Biochemist: Which surface of the target does the binder cover? The target is a putative transposase from Verrucomicrobiaceae, possibly just one domain of it.

Target: MTSSAPGQDSDSPFDPDDKRPVGRHTPAQGVLPTFDGETILWCTVCADSRGDWCAQAEVMNLLHDLWQNHATGWLVGDYLLMPDHLHFFCAPSPNQFFEVERWTAFWKDQFAKRCGNSQWRWQRGLFHHRLRSEQDYHGKMIYMRQNPVRKKLVPDSEFWPWQGRVNVIRW

Starting design, a 63-residue minibinder: MFTEEEVKEIAEKLKEFLESKGIKVQVFVLSIRDERKKPGGREFRIKIFTPDLKPVLKVYFEN

Predicted starting complex, target first:
């Protein structure tokens, strides 16, 4: 019998394009140990109102700039934009304590203010999964990079331009 | 080695050259923070694609 609250972490990556059941991640007190003591989250944020505007240069460039220069309470690592959702890895910034939900609300607000398009809105909240091992991290990375190939948008992940890295936060 | 401003200038010159040859492109300049070797360390990459998602050129800058 599990006592975990619904909607917390999950053992499976959330992918709106993937209909396989999403597993449940038992919340753990404390941070998974790494060499630097970092917590690394795998995150998904979806476009609001079934929007499909995410996979384009203007969106990617704005997000990268926001995460690099303005919303630095969490450090974004690798990321990939699908047409209707975003995947990314992030770790907490040293000596700063922000709830990931609050940090996410902040950069969504800044995105809305700067993008100049009233249709470009993100759903409230995010799915996040705390990585439990190096294998979990690498599995999520492969899953993310192959997303546009699985959706038959490109024949190879290297043809997908809407992906990048803001910080080196590797396990 | 190269600053972010220099990389952006290189990227713009690459775009101008390719477009002068009739090749329409999208150019991405990525600045990646990597402090594993030194504080403030950065990598830069230029990625160039056609509008129909064909890669044209990728440039990696070693710093």
């Amino acid at each position: 019998m599990t006592s975990s609250a619904p909607g917390q972490d999950s053992d499976s990556p959330f992918d709106p394009d993937d209909k396989r059941p999403v597993g449940r991640h038992t919340p753990a007190q404390g941070v998974l140990p790494t060499f630097d003591g970092e917590t690394i989250l795998w995150c998904t944020v979806c476009a609001d109102s079934r929007g499909d505007w995410c996979a384009q240069a203007e969106v990617m460039n704005l997000l990268h700039d926001l995460w690099q220069n303005h919303a630095t309470g969490w450090l974004v690592g690798d990321y990939l934009l699908m047409p209707d959702h975003l995947h990314f890895f992030c770790a907490p910034s040293p000596n700063q304590f922000f709830e990931v939900e609050r940090w996410t609300a902040f950069w969504k607000d800044q995105f809305a203010k700067r993008c100049g398009n009233s249709q470009w809105r993100w759903q409230r909240g995010l799915f996040h999964h705390r990585l439990r091992s190096e294998q979990d991290y690498h599995g999520k990375m492969i899953y993310m990079r192959q997303n546009p190939v699985r959706k038959k948008l490109v024949p190879d992940s290297e043809f997908w331009p809407w992906q990048g890295r803001v910080n080196v936060i590797r396990w | 080695m190269f600053t972010e401003e220099e990389v952006k200038e290189i990227a713009e010159k690459l775009k101008e050259f390719l477009e002068s040859k009739g090749i329409k492109v999208q150019v991405f300049v990525l600045s990646i923070r990597d402090e594993r070797k030194k504080p403030g360390g950065r990598e830069f990459r230029i990625k160039i694609f056609t509008p129909d998602l064909k890669p044209v050129l990728k440039v990696y800058f070693e710093n």

Structural biologist: It covers a helical stretch from the target's A57 to H64 and a segment near the C-terminus, from E158 to V168. Every structure and change in binding here is computed, not measured.

Biochemist: The first step changes the binder's R to Y at position 36, K to Y at 47 and F to N at 49. How should that compare with the start?

Structural biologist: Binding is likely much impaired, and no reliable pose emerges. Binder K47, on the second strand, hydrogen-bonds to the backbone of target P161 and Q163, while F49 rests on target F159 and P161, and loop residue R36 on target V168. Losing both an amine and a hydrophobic ring may be costly. The start remains the working design.

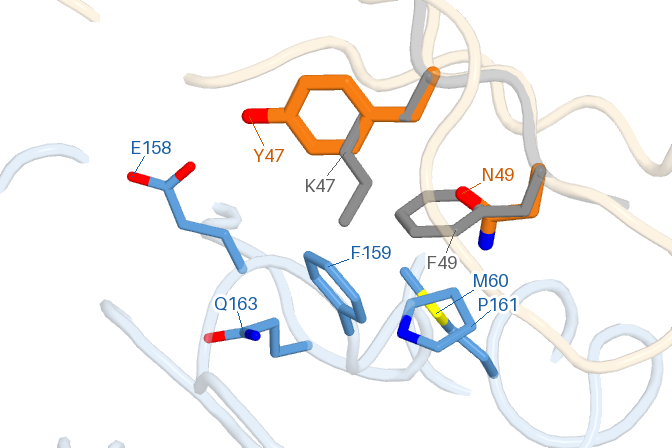
K to Y at 47 and F to N at 49, overlaid on the earlier pose near target F159, P161 and Q163, with old side chains gray, new ones orange and target residues blue. These views use one predicted model apiece and draw its polar contacts as dashes; the text goes by what most predictions agree on, which may be fewer bonds.

Biochemist: What's the verdict on S to T at position 31 with K to R at 47?

Structural biologist: Favorable: stronger predicted binding. On the binder's first strand, T31 keeps the backbone hydrogen bond to target H64, adds one to Q68 and packs against Q68, plausibly helped by its extra methyl. R47 preserves the lysine's bonds. Either substitution could be responsible, and both enter the working design.

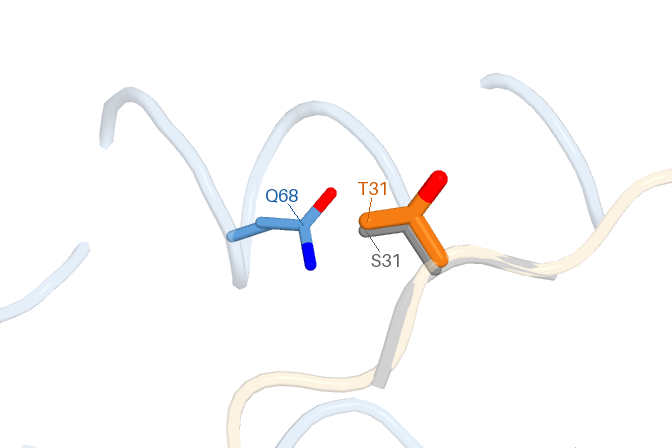
S to T at 31, beside target Q68.

Biochemist: What's the effect of R to Y at position 47 with L to E at 53?

Structural biologist: Negative, and strongly so in the prediction, which finds no dependable pose. Binder L53, in a loop, lies against target V154, W160 and P161, a greasy patch that probably suits a carboxylate poorly. Tyrosine also removes the guanidinium that bonds to the target's backbone.

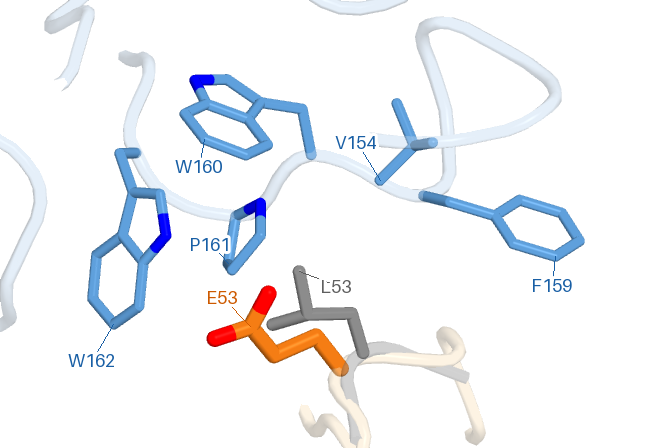
L to E at 53, overlaid on the earlier pose near target V154, W160 and P161.

Biochemist: Do R to K at position 36, R to Y at 45 and F to L at 49 make a stronger or weaker candidate?

Structural biologist: Much weaker, it seems, with no settled pose predicted. Binder R45 sits near target R165, so removing its charge could ease repulsion, but no net benefit appears. Leucine may cover target F159 and P161 less well than a flat ring does.

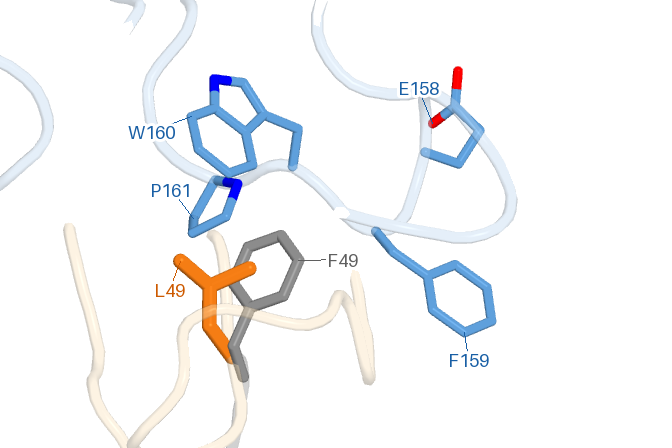
F to L at 49, overlaid on the earlier pose near target F159 and P161.

Biochemist: What should we expect from F to A at position 28, I to V at 32 and P to K at 39?

Structural biologist: Probably greatly diminished binding; the model cannot place the binder confidently. Binder F28 bridges target A57 and M60 on one side and P161 and W162 on the other, which alanine is presumably too small to do. Valine also trims the side chain lying against target R165 and N167. Binder P39 had no steady contact.

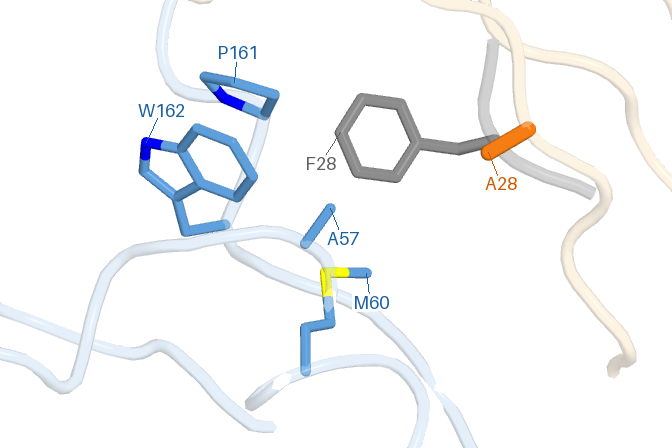
F to A at 28, overlaid on the earlier pose near target A57, M60, P161 and W162.

Biochemist: Would D to A at position 34 with L to V at 53 hurt?

Structural biologist: Yes, it's predicted to hurt badly, leaving the pose uncertain. Binder D34 touches target V168 from a loop. Valine keeps position 53 hydrophobic, but may fall short of the patch around target W160.

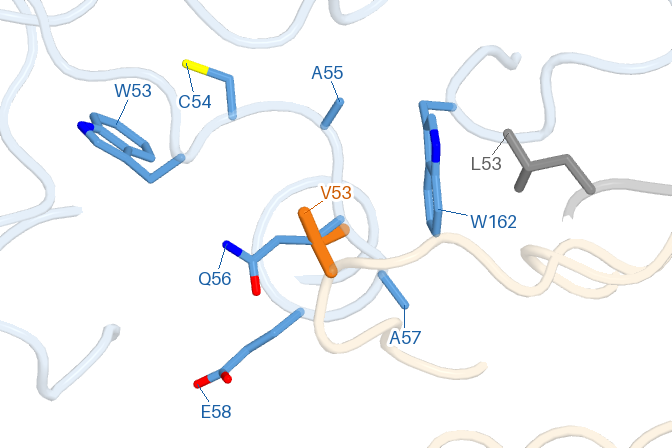
L to V at 53, overlaid on the earlier pose near target Q56, A57 and W162.

Biochemist: How does T to Q at position 31 with F to I at 49 compare with the working design?

Structural biologist: Likely far worse, without a trustworthy pose. Glutamine may not fit where the compact threonine meets target Q68, and isoleucine takes away the ring against target P161. Both also alter the shape of a strand's surface.

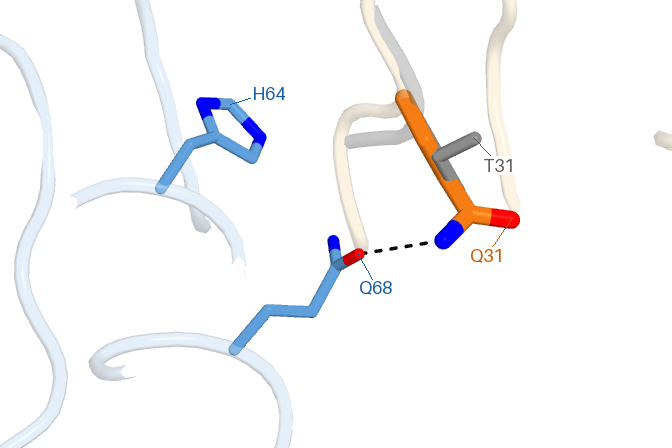
T to Q at 31, beside target H64 and Q68.

Biochemist: And the verdict on I to Q at position 32, D to W at 34 and L to K at 53?

Structural biologist: Unfavorable: far weaker predicted binding and no clear pose. Bulk replaces the small aspartate at target V168, and a longer, polar side chain faces target R165 and N167. Position 53 now brings a positive charge to its hydrophobic patch, which plausibly welcomes neither sign.

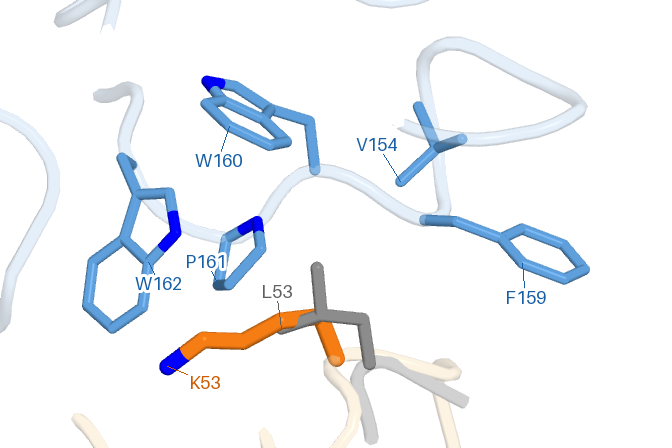
L to K at 53, overlaid on the earlier pose near target V154, W160 and P161.

Biochemist: What's the effect of R to T at position 33 with F to L at 49?

Structural biologist: Sharply negative, as modelled, with the pose unresolved. Binder R33 pairs backbone to backbone with target V166 and V168 and packs on N167. Threonine could in principle keep that pairing, so the cause may be lost side-chain packing, here or at 49.

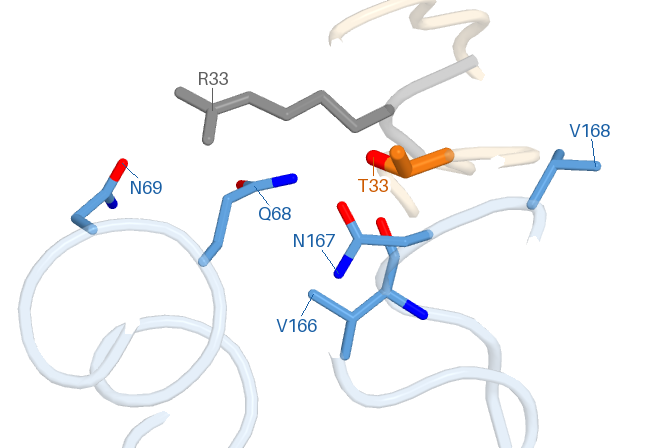
R to T at 33, overlaid on the earlier pose near target V166, N167 and V168.

Biochemist: Stronger or weaker with T to H at position 31 and P to M at 55?

Structural biologist: Far weaker, the prediction suggests, and it offers no firm pose. Histidine may crowd target H64 and Q68. Methionine replaces a proline that touches target F159 and could be stiffening the binder's loop.

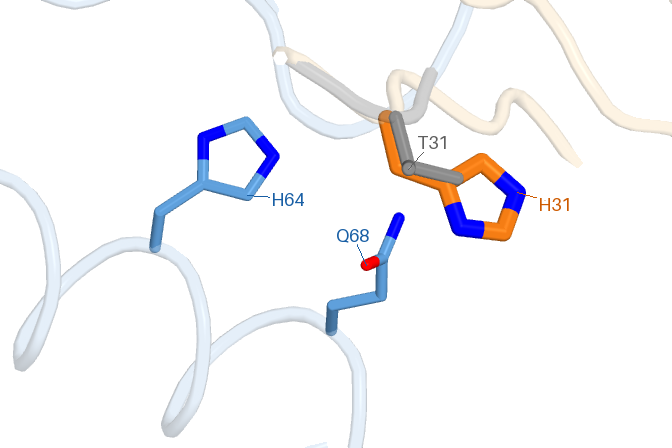
T to H at 31, overlaid on the earlier pose near target H64 and Q68.

Biochemist: What's expected of F to Y at position 28 with R to I at 47?

Structural biologist: Probably much poorer binding, with no convincing pose. Tyrosine brings a hydroxyl into the largely nonpolar site by target M60 and W162, and isoleucine's side chain cannot hydrogen-bond to target P161 or Q163. Either might be enough.

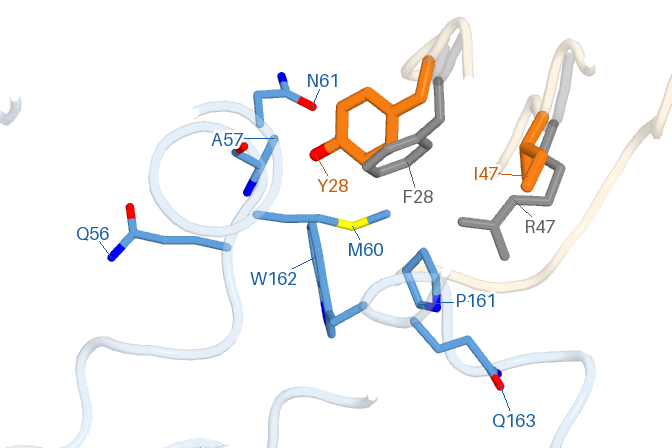
F to Y at 28 and R to I at 47, overlaid on the earlier pose near target M60, P161, W162 and Q163.

Biochemist: Would T to V at position 31 with I to S at 32 do harm?

Structural biologist: Yes, a great deal is predicted. Binder V31 keeps its bond to target H64 but loses Q68. S32 gains a hydrogen bond to the backbone of target R165 but stops packing on N167. Binder E43 forms a salt bridge with R165, yet R33 loses target N167, R36 loses V168, and R47 its bond to P161. The new polar contacts apparently don't compensate.

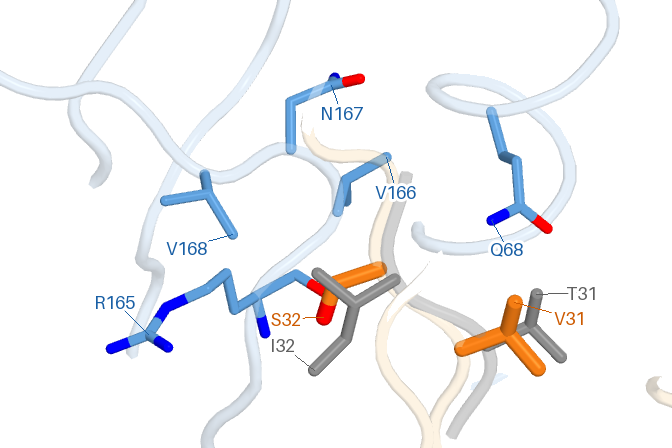
T to V at 31 and I to S at 32, near target Q68, R165 and N167.

Biochemist: How do I to T at position 32, P to V at 55 and K to N at 58 compare?

Structural biologist: Binding is likely improved. Binder T32 bonds to the backbone of target R165, as serine did, while still packing on R165 and N167, perhaps because it combines a hydroxyl with a methyl. Binder F28 gains contact with target N61, L30 with M60, and R47 packs on P161. Meanwhile V55 and F49 lose target F159, and N58, on the third strand, gives up the salt bridge to target E158. No substitution earns sole credit, and all three join the working design.

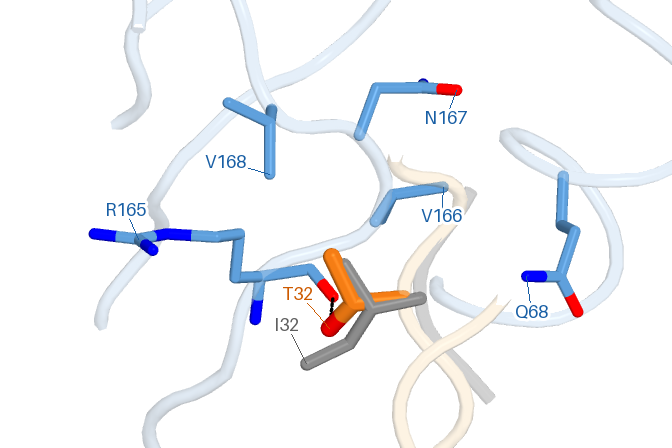
I to T at 32, near target R165 and N167.

Biochemist: What's the verdict on L to H at position 30 with L to I at 53?

Structural biologist: Unfavorable: much weaker computed binding. Binder H30 keeps target M60, adds packing on H64 and hydrogen-bonds to N61, and F49 regains target F159. But I53 loses steady contact altogether, while binder F28, R33 and R47 each shed some packing. The patch around target W160 may need leucine's shape as well as its greasiness.

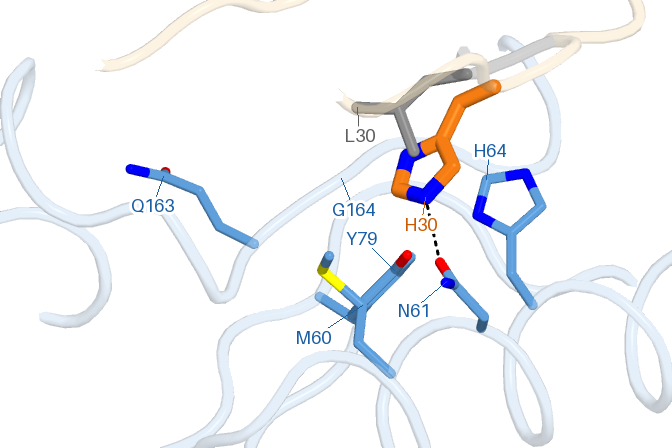
L to H at 30, near target M60, N61 and H64.

Biochemist: R to E at position 36, L to N at 53 and K to R at 54?

Structural biologist: Negative, by a wide predicted margin. Binder E36 trades target V168 for a salt bridge with R170, which D34 also reaches, though binder K37 brings a like charge close. N53 moves to target Q56, A57 and W162, and R54 finds no steady partner. Binder F28 loses target M60, P161 and W162, suggesting a shifted pose that sacrifices hydrophobic packing.

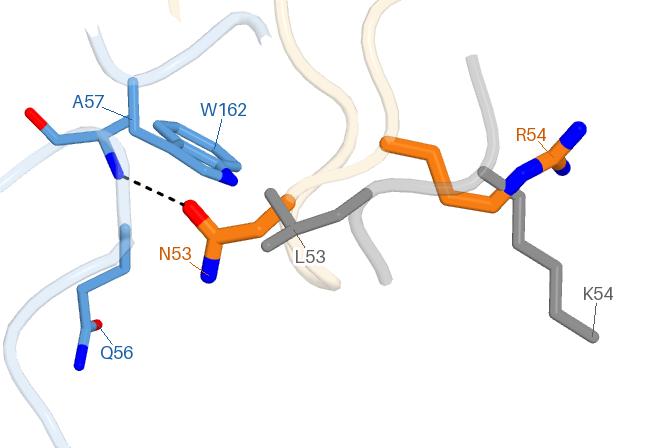
L to N at 53 and K to R at 54, near target Q56, A57 and W162, with the old binder overlaid on the new pose.

Biochemist: Stronger or weaker with D to E at position 34 and R to I at 47?

Structural biologist: Much weaker, it seems, with no reliable pose predicted. Glutamate only lengthens the acid beside target V168, so I suspect the lost bonds from binder R47 to target P161 and Q163, though the pair doesn't isolate that.

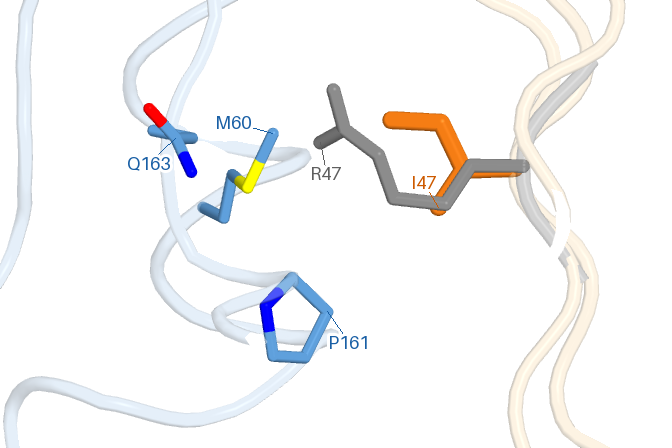
R to I at 47, overlaid on the earlier pose near target P161 and Q163.

Biochemist: Which design is best overall?

Structural biologist: The one carrying T31, T32, R47, V55 and N58. It is predicted to bind far better than the start, with a confidently modelled interface.

Final design: MFTEEEVKEIAEKLKEFLESKGIKVQVFVLTTRDERKKPGGREFRIRIFTPDLKVVLNVYFEN

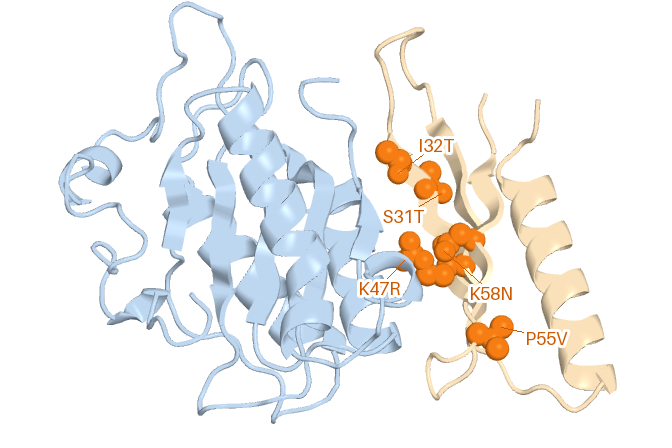
The final complex, with the target pale blue, the binder pale orange and side chains that differ from the start as orange spheres.

Biochemist: So what does this target want from a binder?

Structural biologist: The predictions favor hydrophobic anchors around target P161: binder F28 reaching across to M60, F49 against P161 and W162, and L53 against V154 and W160. They favor a long, basic hydrogen-bond donor at binder position 47 for the backbone of target P161 and Q163. Along the first strand, they favor L30 on target M60, compact threonines at 31 and 32 by target Q68 and R165, and R33 pairing with target V166 and V168. The salt bridge to target E158 appears dispensable.

They argue against shrinking or reshaping the anchors, putting charge at 53, removing the basic group at 47, or trading packing for peripheral salt bridges. Since the substitutions always come in groups, each preference for a single position remains an inference.